The target is a DUF4326 domain-containing protein from a Chthoniobacterales bacterium, possibly a single domain of it, and the binder is an antibody Fv.

Target sequence: MAKPKRIKRSRARGWKLPENAIYVGRPSVWGNPYVAGSQLMNGETLSAEKAVELYEQHLRDNFSERDIGHCLRGKDLACWCELDEPCHADVLLRIANSPPR

Starting design: VH: DVQLQESGPSLVKPSQTLSLTCSVTGDSKRLRTWSWIRKFPGNRLEYMGYVLGSLFTDYNPSLKSRISITRDTSKNQYYLDLNSVTTEDTATYYCANYMRSYWGQGTLVTVSA VL: DIVLTQSPATLSVTPGNSVSLSCRASQSIMNFLHWYQQKSHESPRLLIKFGDLLESGIPSRFSGSGSGTDFTLSINSVETEDFGMYFCQQVTFRPSTFGGGTKLEIK

In silico complex, binder last:
Amino acid sequence: MAKPKRIKRSRARGWKLPENAIYVGRPSVWGNPYVAGSQLMNGETLSAEKAVELYEQHLRDNFSERDIGHCLRGKDLACWCELDEPCHADVLLRIANSPPR
Amino acid sequence: DVQLQESGPSLVKPSQTLSLTCSVTGDSKRLRTWSWIRKFPGNRLEYMGYVLGSLFTDYNPSLKSRISITRDTSKNQYYLDLNSVTTEDTATYYCANYMRSYWGQGTLVTVSA
Amino acid sequence: DIVLTQSPATLSVTPGNSVSLSCRASQSIMNFLHWYQQKSHESPRLLIKFGDLLESGIPSRFSGSGSGTDFTLSINSVETEDFGMYFCQQVTFRPSTFGGGTKLEIK
């Protein structure tokens, strides 16, 4: 069995989400509500790195590790982010595939 | 224990704005994502949308031109405004957290001349 | 929008017997489906998350199964407190949608 990984979703004709993959972008319940590029109240632009950091807190606020593992453990996670960019799917991969505490 | 309480008018006239408040108590985790759901006569439920803190919203597209969900962090309250109501907006309105493990008791709003 | 079709619309059962409630989606929603109970004059109560994950504090006589398009809520040995409405909700596609409900009533 291959290690679960992040997949970039494609717009190419005929592309399909692999059967063992789950789409975790907006508007699914796993989507990151913190949109990179948004303007914060202090005038700063929300970086992709900060958006992912805030996403981790969002998950801790709203889900248990059991919920995340139950839904996502062992699955590849798909979103629109480039594979070399910070992405909330990396947080999900880490948490879903961590050993139970 | 987290508790949610809806408040606002029970009767609103057509073309007016329906405005409701959800007051949150007992939230030691200081949850940031709060939503509104409504139940029409005949038991049809509709997800209306959520607000995240005071930064972001996500609205049901069918309501996007009419709906506003906002939050006042100092009062630990969040609000629903629904503009230009018609009799079709008569429903019981519920506030809930993101995962809907906590719900308010619901408040019936009737839209009638 | 994703249509969730719940069946039957009404289910009459004698307490002590077991029942199954169906929720069918108009297209695959993976396992991102929740089940709620709503008794008269009460708020909805979350029972099952993500197809089959029992919410904390919910009695173990409730269980969920299914994925893709067909989902089932099962109640083993129905108790009198279980009568009321049951709704499913999908959270896969925007907008999130609910089924039309199944009324569970005493036979």

All structures, and all verdicts on whether binding improves, worsens or holds, are computed rather than measured. Binder residues carry H: or L: for the heavy or light chain, and target residues have no prefix. Numbering is sequential along each chain.

In the starting design, CDR-H2 lies against the target loop at P33 and Y34, while CDR-H3 reaches V29, H58, N62 and F63. CDR-H1 touches D61. On the light chain, CDR-L1 and CDR-L3 cover I22 and the loop from P27 to W30, and CDR-L2 faces the helix bearing D67, H70 and C71. Each candidate is made from the best design so far, called the parent.

## Candidate 1

H:Y50->I and H:L55->I both fall in CDR-H2, where H:Y50 grazes P33 and H:L55 rests on Y34 and M41. The modelled interaction is about as strong as before, and the parent stays. H:I50 has no steady contact, H:I55 only brushes L40, and H:L52 loses Y34. A new contact between L:F32 and C71 may offset these losses.

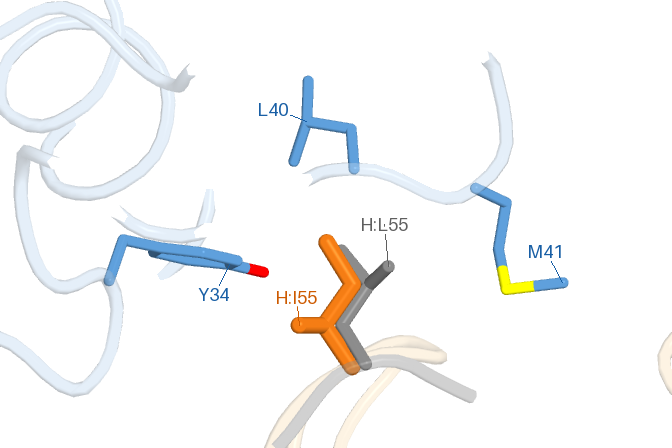
H:L55->I beside Y34, L40 and M41, with the old side chain gray, the new one orange and target residues blue. In every panel, a dashed line is a polar contact in that particular model; the text follows the consensus of the predictions, so the two can differ.

## Candidate 2

L:F50->Q replaces a CDR-L2 ring that lies against W30, F63, D67 and C71. The substitution is predicted to destabilize the complex and is dropped. No reliable pose emerges, but a flexible, polar amide is probably a poor match for this largely hydrophobic patch.

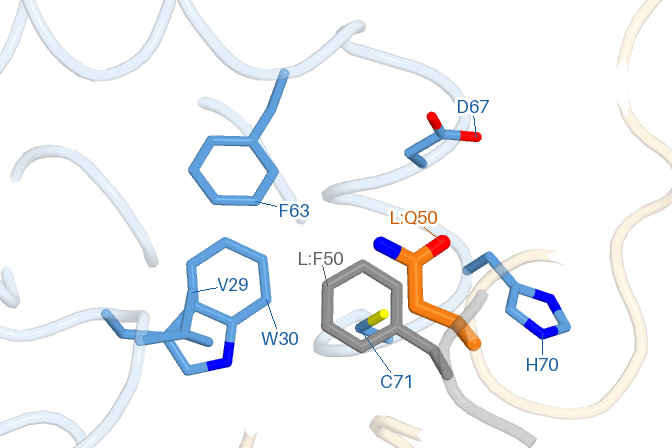
L:F50->Q among V29, W30, F63, D67, H70 and C71.

## Candidate 3

H:Y98->L changes the CDR-H3 tyrosine that hydrogen-bonds to the V29 backbone and contacts V29, H58, N62 and F63. The modelled interaction gets weaker, so the tyrosine stays. The variant cannot be placed with confidence. Leucine is hydrophobic but has neither ring nor hydroxyl, which suggests that hydrophobicity alone is not enough here.

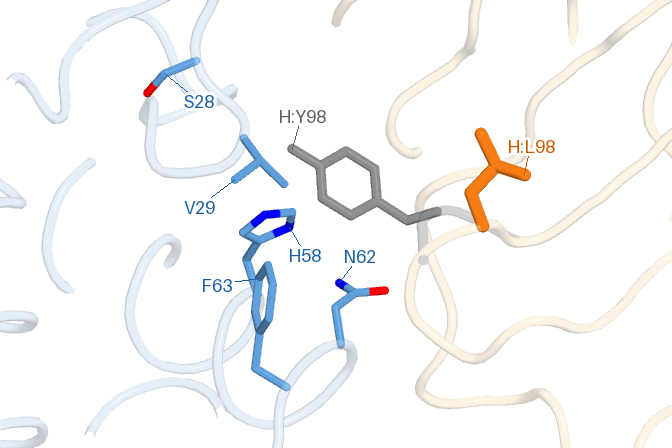
H:Y98->L, laid onto the parent's pose, with S28, V29, H58, N62 and F63.

## Candidate 4

H:Y98->A cuts the same side chain, which spans V29 and the H58 helix, down to a methyl group. This is predicted to destabilize the complex, and the parent stands. The pose is again uncertain. Alanine cannot supply the side-chain hydrogen bond and presumably leaves the ring's space unfilled.

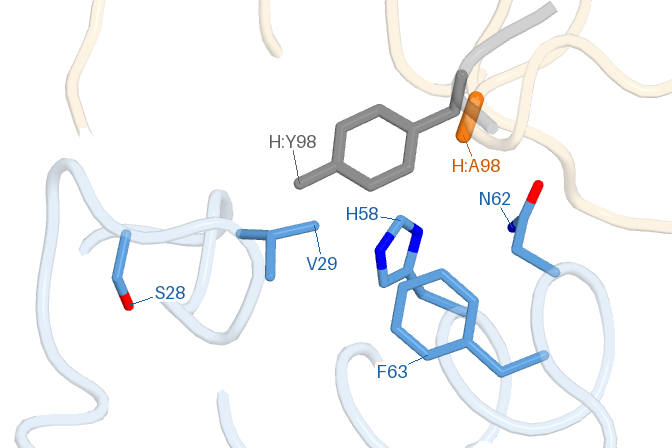
H:Y98->A with S28, V29, H58, N62 and F63.

## Candidate 5

H:R32->D reverses a CDR-H1 charge that lightly touches Y34 and D61, while H:L52->F enlarges a CDR-H2 residue lying on P33 and Y34. The modelled interaction gets weaker, and neither is kept. There is no dependable pose to inspect. Aspartate might repel D61, or phenylalanine might crowd the loop, and the pair cannot distinguish these causes.

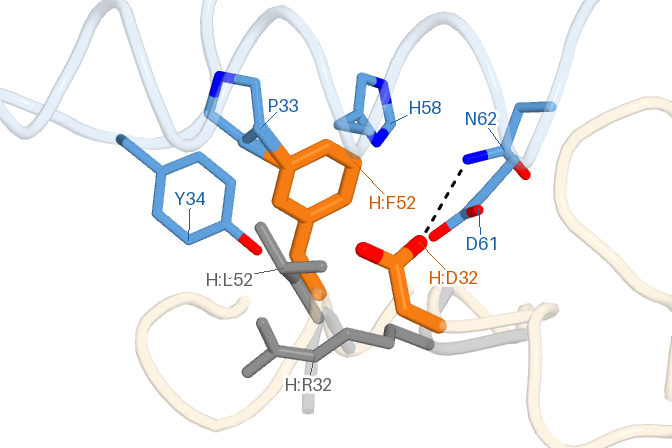
H:L52->F and H:R32->D near P33, Y34, H58, D61 and N62.

## Candidate 6

H:L31->G removes a CDR-H1 side chain that rests on D61, and L:T92->Y enlarges a CDR-L3 residue that just reaches S28. Together they are predicted to stabilize the complex, and this becomes the parent. H:G31 only skims D61 and N62. L:Y92 lies against S28, hydrogen-bonds to the Y23 backbone and forms a main-chain bond with the backbone of V29. These contacts could explain the gain, though removing a hydrophobic group from beside acidic D61 may also help.

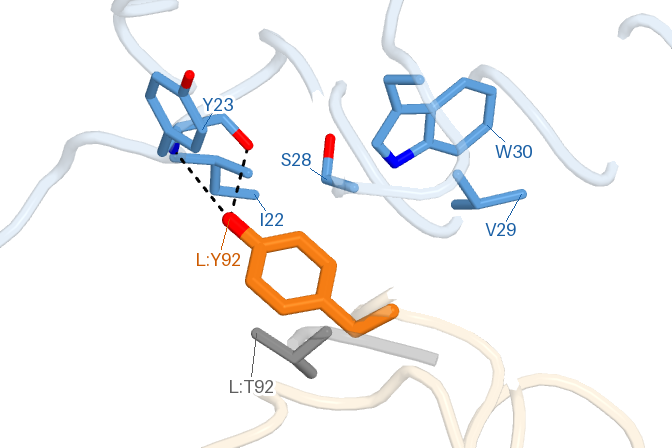
L:T92->Y with I22, Y23, S28, V29 and W30.

## Candidate 7

This candidate combines H:R32->D, H:L55->F and, in CDR-L3, L:F93->V. In the parent, H:R32 brushes D61 and N62, H:L55 sits on Y34, and L:F93 grazes P27. The modelled interaction gets weaker, and all three are discarded. Without a trustworthy pose the cause is open. H:R32->D is shared with candidate 5, which fits repulsion from D61 without proving it.

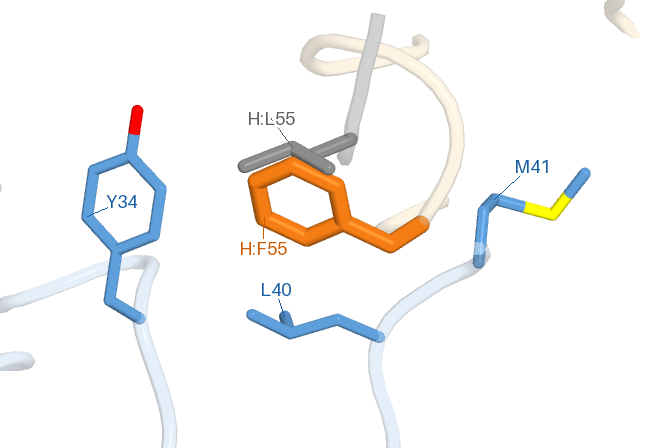
H:L55->F beside Y34, L40 and M41.

## Candidate 8

H:T33->K lengthens a CDR-H1 residue that hydrogen-bonds to N62 through both backbone and side chain. Predicted stability is essentially unchanged, so the parent remains. H:K33 keeps the backbone bond and reaches P33 and H58. The H:G31 backbone gains bonds to H58 and D61, and H:K29 meets D61. However, H:Y98 loses H58 and N62, and H:L55 loses Y34, so gains and losses appear to cancel.

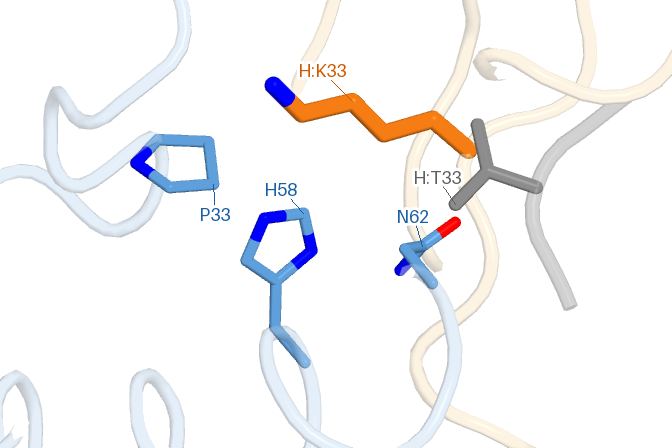
H:T33->K with P33, H58 and N62.

## Candidate 9

H:L52->I comes with L:G51->A and L:D52->S in CDR-L2. H:L52 contacts P33, Y34 and H58, L:G51 has no steady partner, and L:D52 hydrogen-bonds to H70. The modelled interaction holds about level, and the parent is retained. H:I52 keeps P33 and Y34, L:A51 remains unengaged, and L:S52 only grazes H70. The bond to H70 seems dispensable, unless another substitution compensates for it.

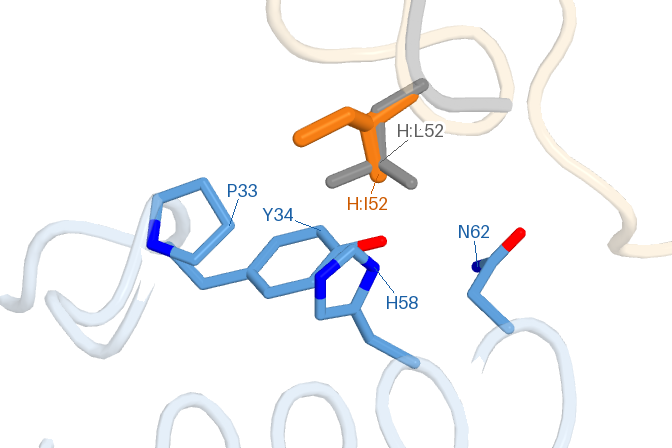
H:L52->I with P33, Y34, H58 and N62.

## Candidate 10

L:F50->H alters the ring that now rests on D67 and C71, while L:Y92->T reverts the tyrosine engaging Y23, S28 and V29. The pair is predicted to destabilize the complex and is set aside. The model settles on no convincing arrangement. A more polar residue at L:50 echoes candidate 2, and the reversion undoes part of candidate 6, so either could be responsible.

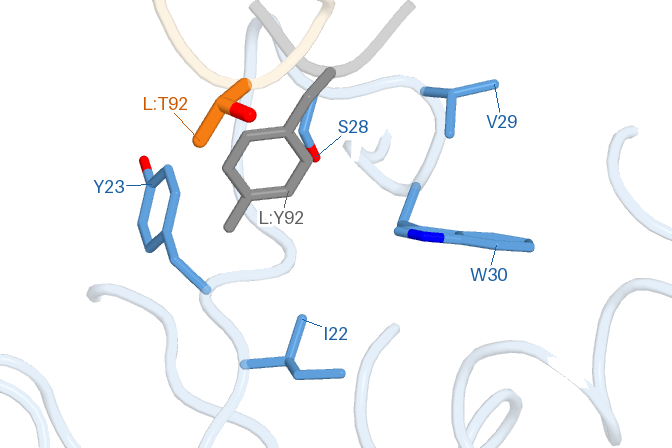
L:Y92->T with I22, Y23, S28, V29 and W30.

## Candidate 11

H:L52->V shortens the side chain touching P33, Y34 and H58. The modelled interaction gets stronger, making this the new parent. Valine still covers P33 and Y34, while H:L55 moves from Y34 to M41, H:F56 gains V35 and H:K29 gains D61. H:T33 gives up its side-chain bond to N62, and L:F50 leaves D67. A smaller hydrophobic residue probably lets CDR-H2 settle more favorably. That fits the level result with isoleucine and the loss with phenylalanine, although both came with other substitutions.

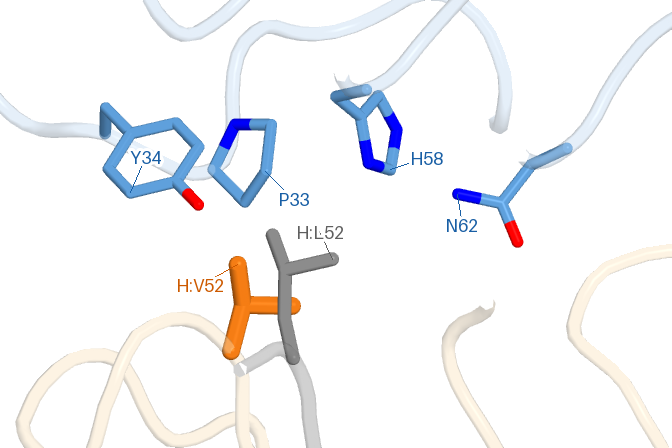
H:L52->V with P33, Y34, H58 and N62.

## Candidate 12

H:G31->N adds a side chain where glycine skims D61 and N62, and H:Y98->R replaces the ring among V29, H58, N62 and F63. The combination is predicted to destabilize the complex and is not carried forward. H:N31 nevertheless hydrogen-bonds to H58, D61 and N62, H:R98 bonds to the S28 and V29 backbones, and H:D58 gains a salt bridge with R26. Against this, H:R98 misses H58 and N62, H:K29 loses its bond to the R60 backbone, and H:L55 leaves M41. The added polar contacts may not repay the lost packing and the cost of burying a charge.

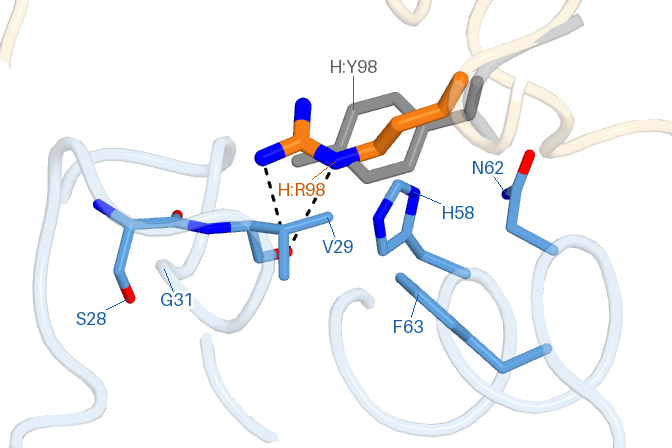
H:Y98->R with S28, V29, G31, H58, N62 and F63.

## Candidate 13

H:R32->Y replaces an arginine now bonded to the D61 backbone. L:K49->N neutralizes a framework lysine that forms a salt bridge with D67 but lies near the like-charged R66. The modelled interaction gets weaker, and the parent stays. H:Y32 rests on D61, and L:N49 scarcely reaches D67. H:K29 trades its bond to R60 for a salt bridge with D61, H:F56 loses L40, and H:Y98 loses its bond to V29. Losing the D67 charge pair plausibly costs more than relief near R66 returns, but neither substitution is isolated.

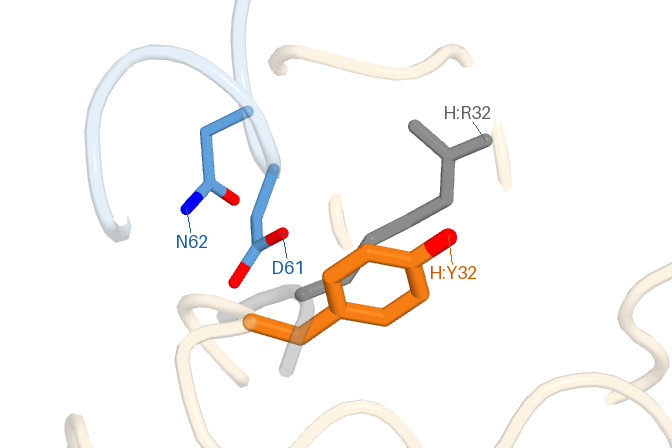
H:R32->Y beside D61 and N62.

## Candidate 14

L:L53->Q puts an amide where a CDR-L2 leucine lies across D67 and H70. It is predicted to destabilize the complex and is dropped. L:Q53 keeps only H70, while H:T33 regains its side-chain bond to N62. This face of the helix seems to prefer a nonpolar partner.

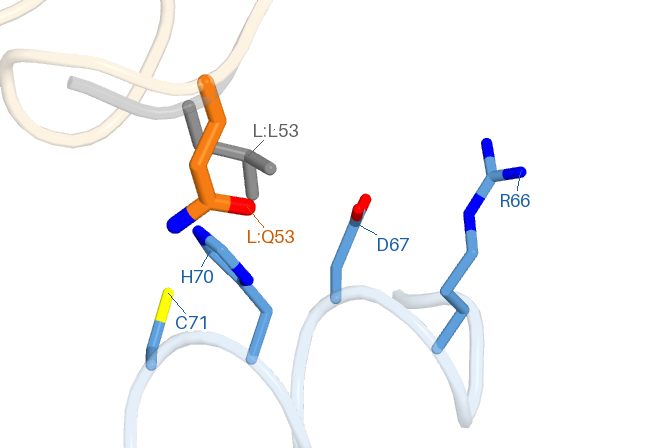
L:L53->Q with R66, D67, H70 and C71.

## Candidate 15

H:Y50->H changes the ring that grazes P33, and H:Y98->R again replaces the tyrosine contacting V29, H58, N62 and F63. With both in place the modelled interaction gets weaker, so the parent is kept. Neither new residue holds a steady contact, and the binder also loses contacts with R60, L40 and M41. Every candidate lacking H:Y98 has fared worse, which makes its removal the likelier cause.

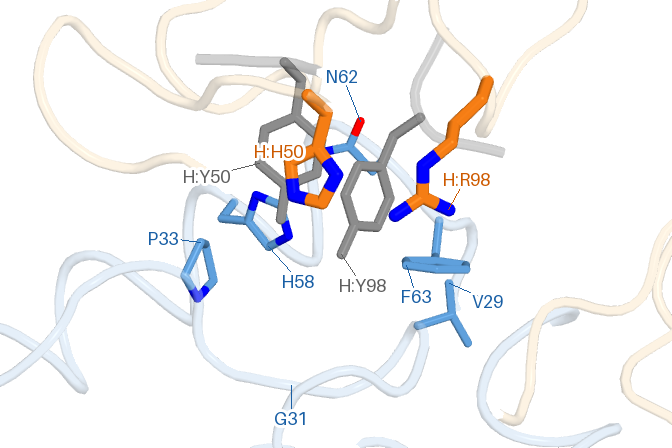
H:Y98->R and H:Y50->H with V29, G31, P33, H58, N62 and F63.

## Candidate 16

H:Y50->D places an acid at the edge of P33, and L:M30->L reshapes a CDR-L1 residue lying on L17 and I22. These are predicted to destabilize the complex, and neither is adopted. H:D50 finds no steady partner, and its CDR-H2 neighbors lose Y34, V35 and M41. L:L30 keeps I22 but not L17. Both sites shed hydrophobic contact, which added packing on D67 by L:K49 and L:F50 apparently cannot offset.

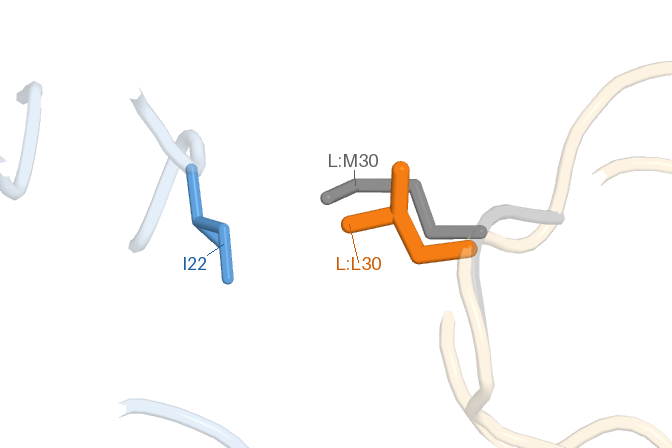
L:M30->L beside I22, with the parent laid onto the new pose.

## Candidate 17

H:L55->E, L:L53->I and L:F93->L alter three loops. H:L55 rests on L40 and M41, L:L53 on D67 and H70, and L:F93 just reaches P27. The modelled interaction gets stronger, and all three are kept. H:E55 retains both partners and adds a hydrogen bond to the M41 backbone. L:L93 settles onto P27, H:Y50 closes on P33, and L:Y92 gains a main-chain bond with the S28 backbone. L:I53 touches only H70, as glutamine did, but remains nonpolar. Glutamate may suit its site because its methylenes can pack while its carboxylate accepts a bond, though the credit belongs to the three together.

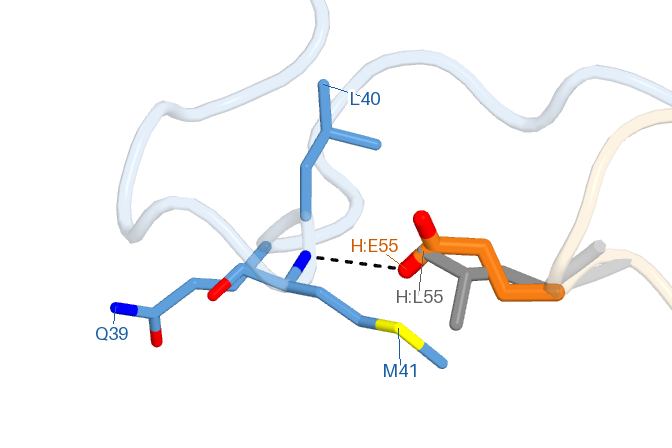
H:L55->E with Q39, L40 and M41.

## The resulting design

Candidate 17 is the best overall, carrying H:L31->G, H:L52->V, H:L55->E, L:L53->I, L:T92->Y and L:F93->L. Its modelled interaction is far stronger than that of the starting design, and the interface is predicted with moderate confidence.

Final design: VH: DVQLQESGPSLVKPSQTLSLTCSVTGDSKRGRTWSWIRKFPGNRLEYMGYVVGSEFTDYNPSLKSRISITRDTSKNQYYLDLNSVTTEDTATYYCANYMRSYWGQGTLVTVSA VL: DIVLTQSPATLSVTPGNSVSLSCRASQSIMNFLHWYQQKSHESPRLLIKFGDILESGIPSRFSGSGSGTDFTLSINSVETEDFGMYFCQQVYLRPSTFGGGTKLEIK

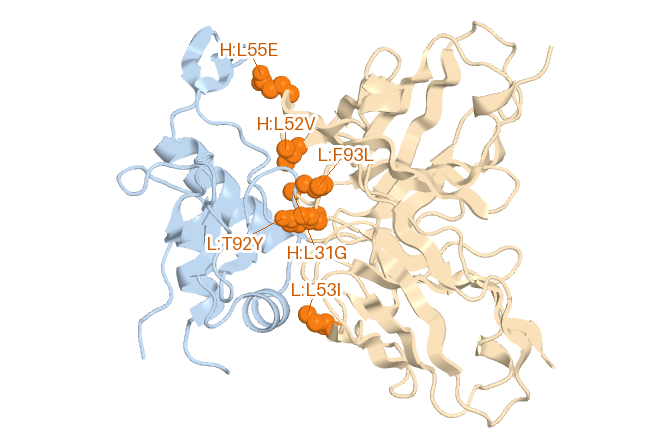
The whole final complex, with the target pale blue, the binder pale orange and side chains that differ from the start as orange spheres.

## What the predictions favor

The predictions favor aromatic residues around V29 and W30. Tyrosine at H:98 combines a bond to the V29 backbone with packing on H58, N62 and F63, and phenylalanine at L:50 covers V29, W30 and C71. Single substitutions support both, as they support a compact valine at H:52 against P33 and Y34 and a nonpolar residue at L:53 against H70.

Other preferences rest on combined substitutions and are less certain. They include tyrosine at L:92 and glutamate at H:55, both bonding to target backbone, along with glycine at H:31 and leucine at L:93. The same kind of evidence favors keeping L:K49 paired with D67 and L:M30 across L17 and I22. H:F56 packs broadly on Y34, V35, S38, L40 and L46, but is never varied.

The predictions argue against replacing H:Y98 or making L:50 or L:53 polar, and more tentatively against bulk at H:52 or aspartate at H:32 or H:50. Added hydrogen bonds appear to help only when the central aromatic packing is preserved.